Designing a minibinder against acyl carrier protein

This site on acyl carrier protein poses a problem of mixed chemistry. Leucine, valine and methionine side chains lie among aspartates and glutamates on a mostly helical surface. Covering nonpolar groups is generally favorable, but stripping water from the carboxylates beside them is costly.

The target sequence is: MSNIEERVKKIIVEQLGVDEAEVKNESSFVEDLGADSLDTVELVMALEEEFDTEIPDEEAEKITTVQAAIDYVTSNAQ

The starting binder, 72 residues long, is: GLSFEEFMRMLQAEVRRADREGDEEGLERWLRERLRELEDPEVARRIYEIMEDFKREGESYADFLRRVRRAQ

The predicted pose of the binder on its target:
Amino acid sequence: MSNIEERVKKIIVEQLGVDEAEVKNESSFVEDLGADSLDTVELVMALEEEFDTEIPDEEAEKITTVQAAIDYVTSNAQ
Amino acid sequence: GLSFEEFMRMLQAEVRRADREGDEEGLERWLRERLRELEDPEVARRIYEIMEDFKREGESYADFLRRVRRAQ
């Protein structure tokens, strides 16, 4: 329902080529959604662009699930 | 001249190709050509150094792309 959650999920759908119905908040990009290592880097870059922010490598490494991405953006959407 | 944003979109596609085809040498040649077109010569210099480290140290393509994104 939140604008941030909706925008993050749209990016994930588009970047990973998955159906929207497959994207659960607890989904792992690699283990559940089939992302490879390049997919995860490109996903982080897409998040940076959408939310006009820069995600440090240390934080990007922790963004392994849909919920982690939502949480990061929610905390850093300034 | 290429902006950094345009360069990064092109690089993402080329890294995918190089990874798919196992063509690290082709990626290096492509980079040398594109870096001549990049608008910001300081950024181009940083990317050249990252490319040399990638070749020398055997980084993954994902790590390479991540480092280049940070060169700006």
């Amino acid at each position: 329902m939140s604008n941030i959650e909706e925008r993050v999920k749209k990016i994930i759908v588009e970047q990973l080529g998955v159906d929207e119905a497959e994207v659960k908040n607890e989904s792992s990009f690699v283990e559940d959604l089939g992302a490879d290592s390049l997919d995860t880097v490109e996903l982080v870059m897409a998040l940076e662009e959408e939310f006009d922010t820069e995600i440090p490598d240390e934080e990007a490494e922790k963004i392994t699930t849909v919920q982690a991405a939502i949480d990061y953006v929610t905390s850093n959407a300034q | 001249g290429l902006s950094f944003e345009e360069f990064m979109r092109m690089l993402q596609a080329e890294v995918r190709r190089a990874d798919r085809e196992g063509d690290e040498e082709g990626l290096e040649r492509w980079l040398r050509e594109r870096l001549r077109e990049l608008e910001d010569p300081e950024v181009a210099r940083r990317i050249y150094e990252i490319m040399e480290d990638f070749k020398r140290e055997g980084e993954s393509y994902a790590d390479f792309l991540r480092r280049v994104r940070r060169a700006q």

All structures and binding outcomes here are computer predictions, not measurements. Each mutant is made from the current lead and compared with it. We begin from the starting binder, which cannot be placed reliably on the target.

The L65Y mutant, altered in binder helix 4, has an estimated affinity higher than that of the starting design. Tyr65 lies against the target's Leu38, Val41 and Glu42 and hydrogen bonds to Glu42. Tyrosine plausibly suits this spot because its ring covers nonpolar surface while its hydroxyl gives the carboxylate a partner, which leucine cannot do. This mutant becomes the current lead.

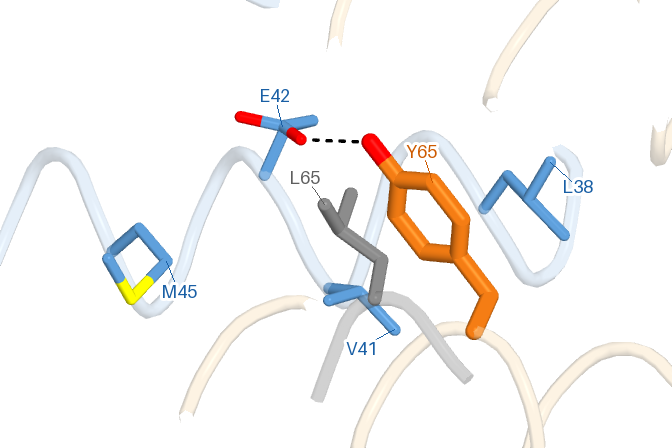
L65Y, with the old side chain in gray, the new one in orange, and target Leu38, Val41, Glu42 and Met45 in blue. Dashes in these pictures mark polar contacts in a single prediction; the description keeps to bonds found in a majority of the models.

Q12K, in helix 1, seems to enhance predicted affinity. Gln12 only grazes the target's Leu38 and Glu42, whereas Lys12 rests on Leu38 and forms a salt bridge with target Asp39, the likely source of the gain. Elsewhere, binder Asp63 is no longer near the like charge of target Glu61, and binder Arg70 loses a hydrogen bond to the backbone of target Ile55. The replacement is kept.

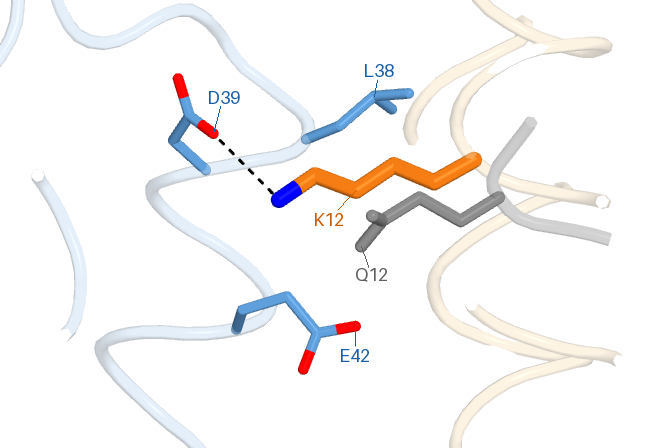
Q12K beside target Leu38, Asp39 and Glu42.

The predicted effect of R16Q on binding is negative. Arg16, a turn further along helix 1, makes salt bridges with the target's Asp36 and Asp39. Glutamine hydrogen bonds to Asp36 and touches target Leu38, but a neutral amide apparently cannot make up for the lost charge pairs. Binder Arg70 also loses contact with target Met45. The lead keeps Arg16.

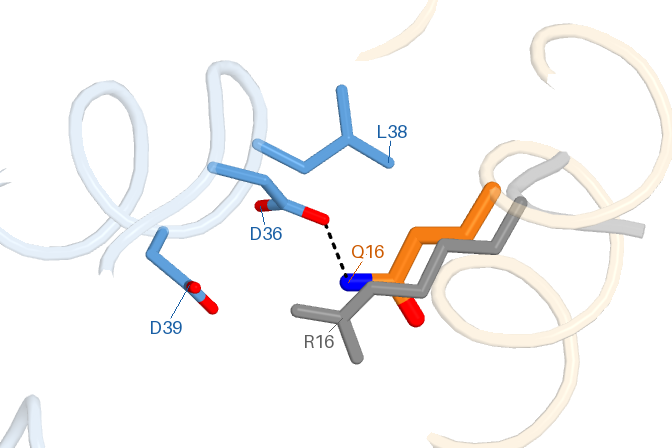
R16Q beside target Asp36, Leu38 and Asp39.

The mutant combining V15S, R16K, Y61D and R69M has an estimated affinity far below the current lead's. In the lead, Val15 and, marginally, Tyr61 touch target Leu38, Arg16 pairs with the aspartates, and Arg69 lies on target Met45 while pairing with Glu42. The mutant has no dependable placement and is dropped. Less nonpolar surface and less positive charge could both contribute.

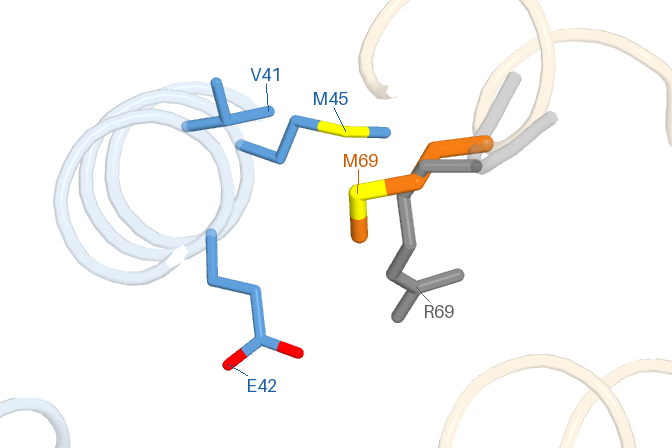
R69M beside target Val41, Glu42 and Met45.

Together, K12I, R16A and Y65A seem to diminish predicted affinity greatly. They remove the binder charges facing target Asp36 and Asp39 and the ring covering Leu38 and Val41. No reliable complex emerges, and we cannot divide the loss among them. The lead stands.

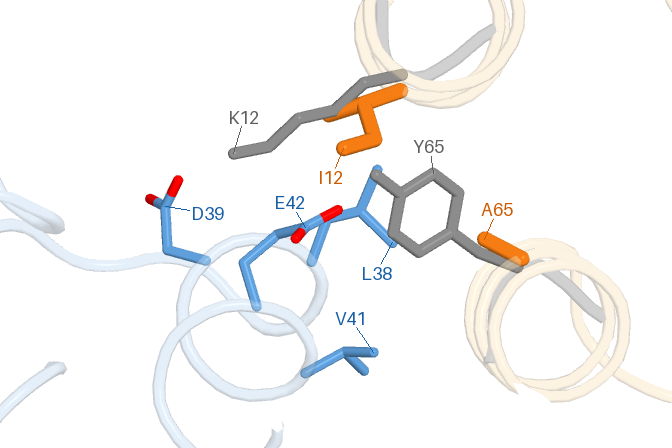
Y65A and K12I laid onto the earlier design's pose, with target Leu38, Asp39, Val41 and Glu42.

The computed effect of R66W, in helix 4, is to weaken binding. Arg66 touches target Val41 and forms a salt bridge with Asp57. Tryptophan keeps Val41, reaches the target's Val44 and Met45, and hydrogen bonds to Asp57, while binder Arg70 regains its bond to the target backbone at Ile55. A broader contact is thus not necessarily a better one; perhaps the bulky ring does not repay the lost ion pair. It is not kept.

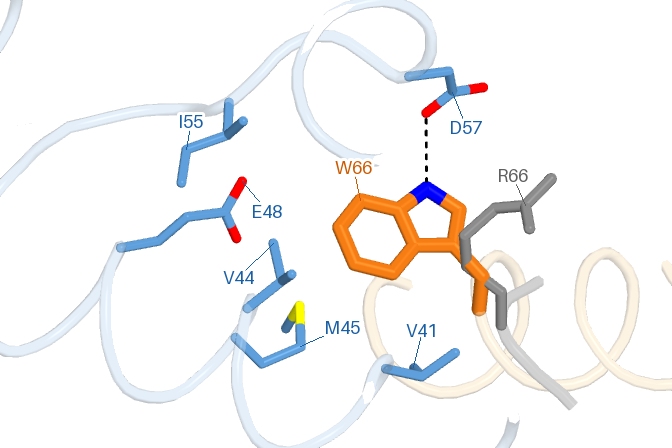
R66W among target Val41, Val44, Met45, Glu48, Ile55 and Asp57.

With A62V, Y65L and R66Y, all in helix 4, affinity is estimated to be far lower than the current lead's. Ala62 only brushes target Ser37, Leu38 and Val41, but the other replacements remove the hydrogen bond of Tyr65 to target Glu42 and the salt bridge to Asp57. The mutant cannot be placed with confidence and is discarded. Leu65 is a natural suspect, since it undoes the earlier gain.

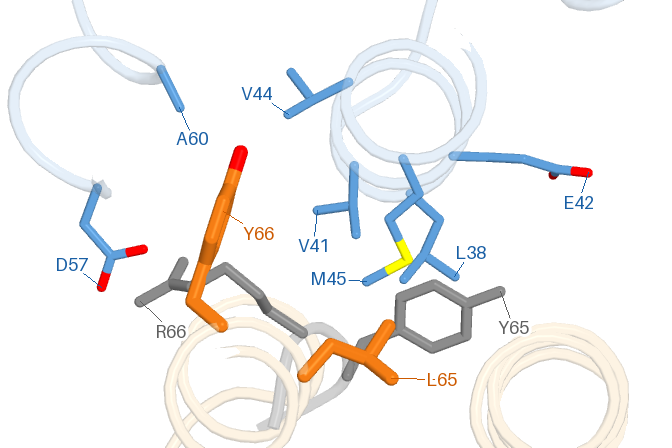
R66Y and Y65L with target Leu38, Val41, Glu42, Val44, Met45, Asp57 and Ala60.

R16W alone appears to diminish modelled affinity sharply. A large neutral ring replaces the arginine that pairs with target Asp36 and Asp39, and no clear binding mode remains. Read alongside R16Q, this suggests that the aspartates need a positive partner here. Arg16 stays.

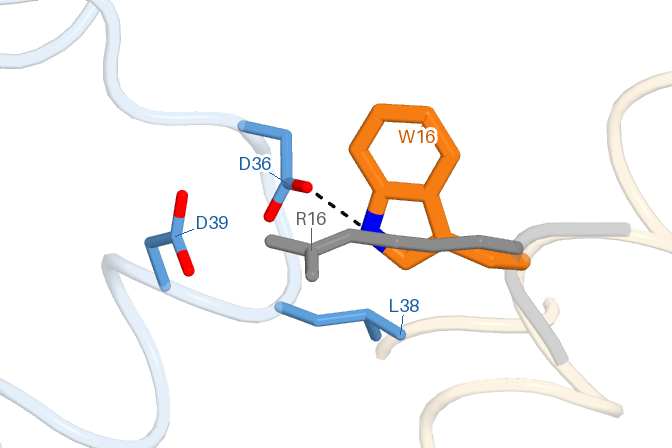
R16W beside target Asp36, Leu38 and Asp39.

The predicted effect of R16Q, Y61Q and Y65K on binding is strongly negative. R16Q is already unfavorable alone, and now the binder also gives up the light touch of Tyr61 on target Leu38 and the ring of Tyr65. Lysine might in principle pair with target Glu42, but there is no trustworthy complex to support that. The lead is unchanged.

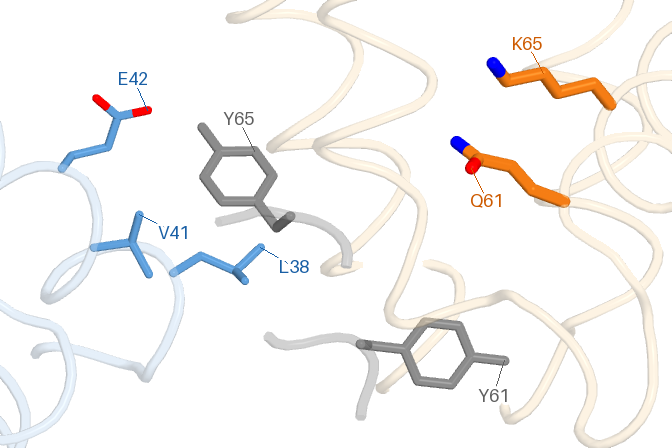
Y65K and Y61Q laid onto the earlier design's pose, with target Leu38, Val41 and Glu42.

The mutant carrying G22N, A62V, R66N and R67K has an estimated affinity above the current lead's. Val62 settles against target Ser37, which alanine hardly reaches. Asn66 keeps the contact with target Val41 but loses the salt bridge to Asp57, so that pair is dispensable in this setting. Binder positions 22, in a loop, and 67, in helix 4, make no lasting target contact. Closer packing at 62 may help, though no replacement is isolated. All four are carried forward.

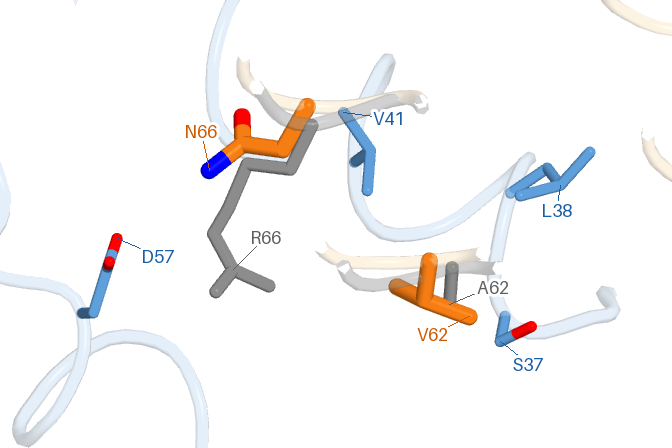
R66N and A62V with target Ser37, Leu38, Val41 and Asp57.

S3T, M8A and R36A together seem to enhance computed affinity. They sit in a binder loop, helix 1 and helix 2, respectively, and none engages the target steadily before or after. Binder Arg16 loses some packing against target Leu38. The contacts do not explain the gain, but this mutant becomes the current lead.

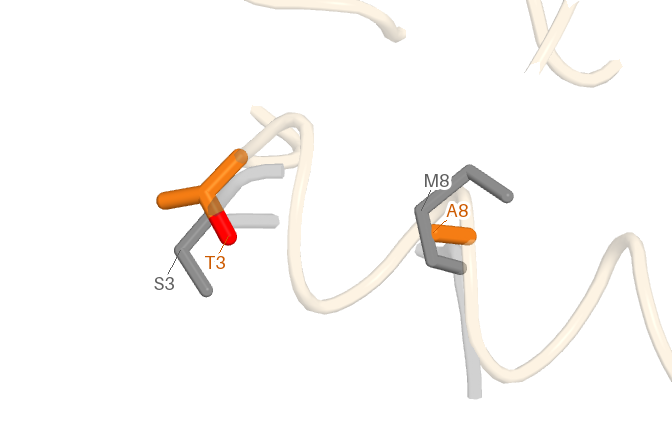
S3T and M8A, with no target residue near enough to draw.

The effect of K12I on modelled binding is strongly negative. Lys12 lies along target Leu38 and Asp39 and forms a salt bridge with the latter; with isoleucine, the binder has no well-defined position. Lysine outperforms both glutamine and isoleucine here, probably because it offers a flexible carbon chain with a charged tip. It is retained.

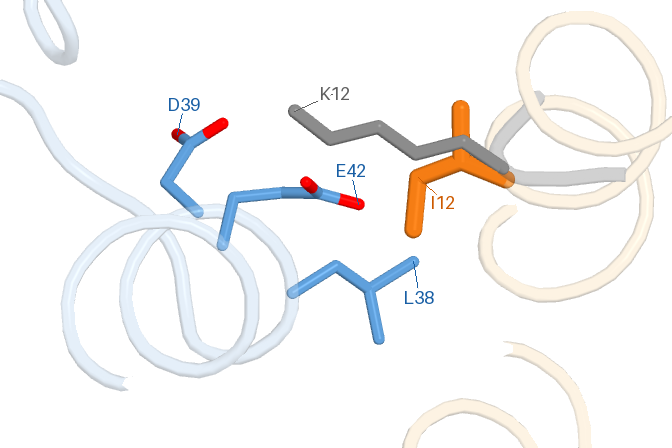
K12I laid onto the earlier design's pose, with target Leu38, Asp39 and Glu42.

For the mutant with F4K, E25D, E39D and Q72L, affinity is estimated to exceed the current lead's. Binder positions 4 and 25 lie in helices 1 and 2, and 39 and 72 in loops. Neither the old nor the new residues hold a target contact, so the interface offers no direct explanation. Extra positive charge might suit an acidic target, but that is conjecture. All four enter the lead.

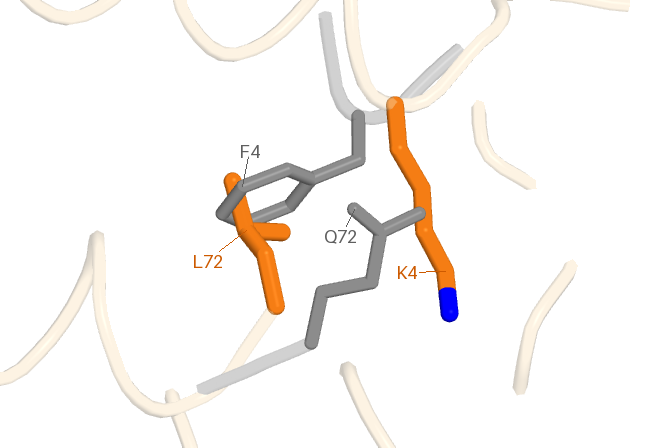
F4K and Q72L, with no target residue near enough to draw.

V62N, Y65R and R70H seem to diminish predicted affinity severely. In the lead, Val62 covers target Ser37 and Leu38, Tyr65 spans Leu38, Val41 and Glu42, and Arg70 lies on target Met45 while pairing with Glu48. With all three changed, the placement becomes uncertain and the mutant is set aside. A new positive charge at 65 evidently does not offset the combined losses.

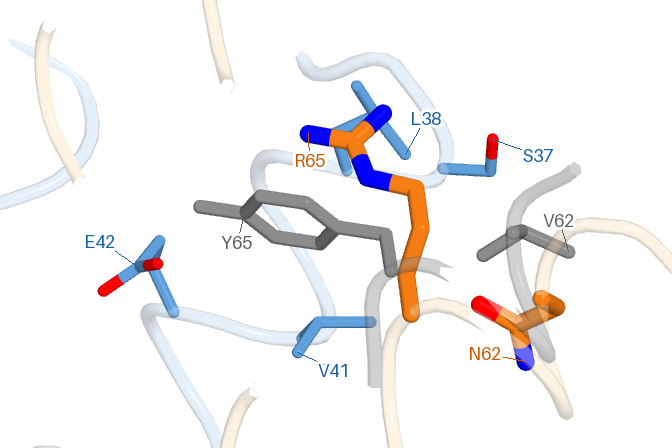
Y65R and V62N laid onto the earlier design's pose, with target Ser37, Leu38, Val41 and Glu42.

The computed effect of V15F, R16W, N66F and R70S on binding is strongly negative. Large rings replace the small residues against target Leu38 and Val41, and the arginines that pair with target Asp36, Asp39 and Glu48 disappear. No convincing complex forms. R16W suffices for such a loss in an earlier lead, so we learn little about the others. None is kept.

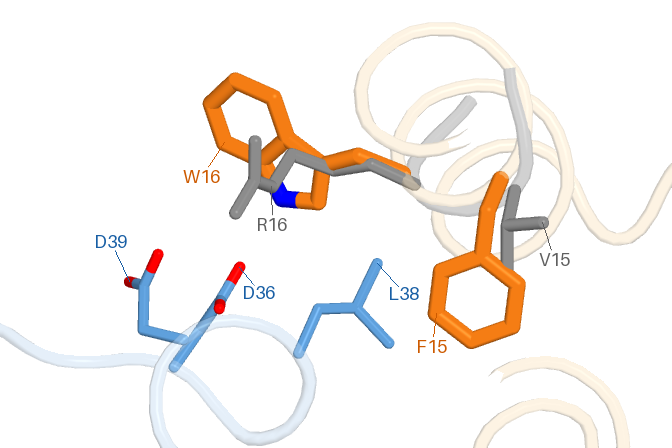
R16W and V15F laid onto the earlier design's pose, with target Asp36, Leu38 and Asp39.

The mutant with K4Y, E49R, Y65L and N66Y has an estimated affinity far below the current lead's. Binder Lys4 and Glu49, the latter in helix 3, have no stable target contacts, whereas Tyr65 and Asn66 both meet target Val41. Once again a mutant with Leu65 and Tyr66 cannot be placed reliably, which points toward helix 4 without separating those two replacements. The lead stands.

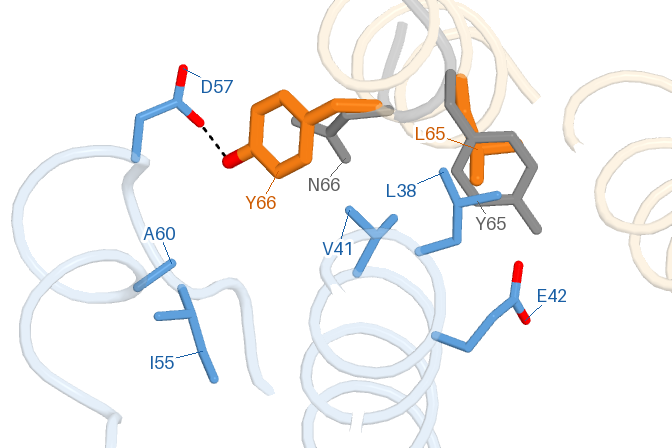
Y65L and N66Y with target Leu38, Val41, Glu42, Ile55, Asp57 and Ala60.

R69Y, in helix 4, seems to diminish modelled affinity greatly. Arg69 forms a salt bridge with target Glu42 and rests on Met45. Tyrosine touches both but cannot form the ion pair, and a new salt bridge from binder Lys12 to Glu42 does not compensate. Since packing survives, the missing charge is the likeliest cause. Arg69 stays.

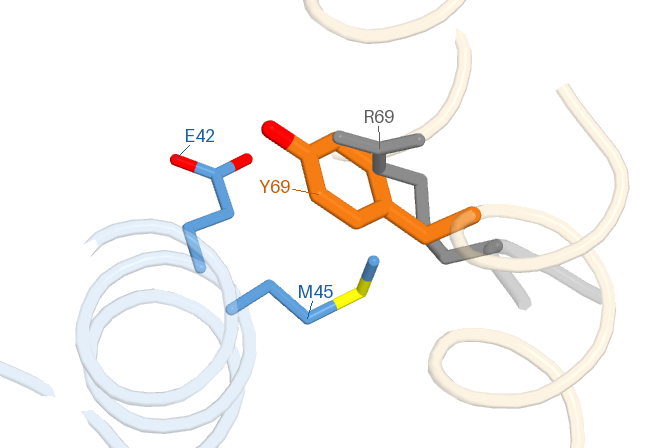
R69Y beside target Glu42 and Met45.

The predicted effect of K12Q, V62Q and Y65N on binding is strongly negative. Neutral amides replace the charge facing target Asp39, the valine on Ser37 and Leu38, and the ring over Leu38, Val41 and Glu42. The mutant has no settled placement and is dropped. Hydrogen-bonding ability alone is apparently a poor substitute for this mixture of charge and packing.

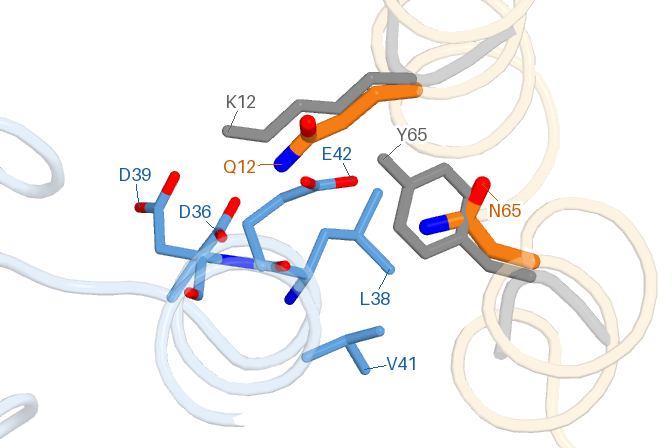
K12Q and Y65N laid onto the earlier design's pose, with target Asp36, Leu38, Asp39, Val41 and Glu42.

The best design overall is therefore the lead completed by F4K, E25D, E39D and Q72L, which also carries L65Y, Q12K, G22N, A62V, R66N, R67K, S3T, M8A and R36A. It is predicted to bind far better than the start, and its interface is modelled with confidence.

Its sequence is: GLTKEEFARMLKAEVRRADRENDEDGLERWLRERLAELDDPEVARRIYEIMEDFKREGESYVDFYNKVRRAL

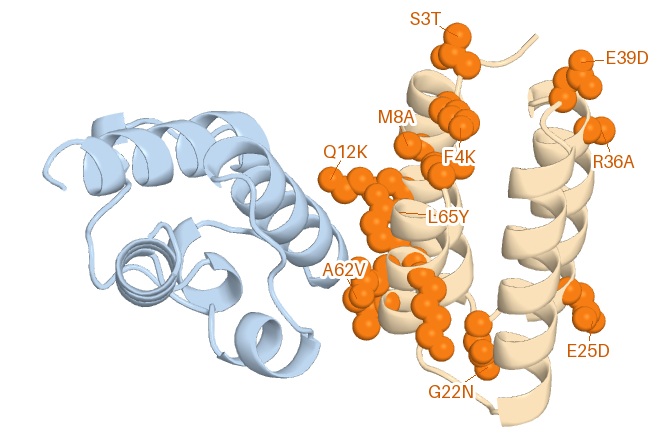
The whole final complex, with the target in pale blue, the binder in pale orange, and side chains that differ from the start as orange spheres.

The predictions favor a binder that covers the target's Leu38, Val41 and Met45 while supplying partners for the neighboring carboxylates. On helix 1, that means long, positive side chains: Lys12 for target Asp39 and Arg16 for target Asp36 and Asp39, with the binder's Val15 against Leu38. On helix 4, it means Tyr65, which combines packing with a hydrogen bond to target Glu42, and Arg69, which pairs with the same glutamate. Binder Arg70 extends the pattern to target Met45 and Glu48, and the compact Val62 and Asn66 fit against target Ser37 and Val41, although these three residues, like Val15, are never tested in isolation.

The predictions argue against neutral replacements at binder positions 12, 16 and 69, against giving up the tyrosine at 65, and against a bulky aromatic at 66, where only tryptophan is tested alone. Above all, they disfavor trading the charge pairs with target Asp36, Asp39 and Glu42 for extra nonpolar bulk.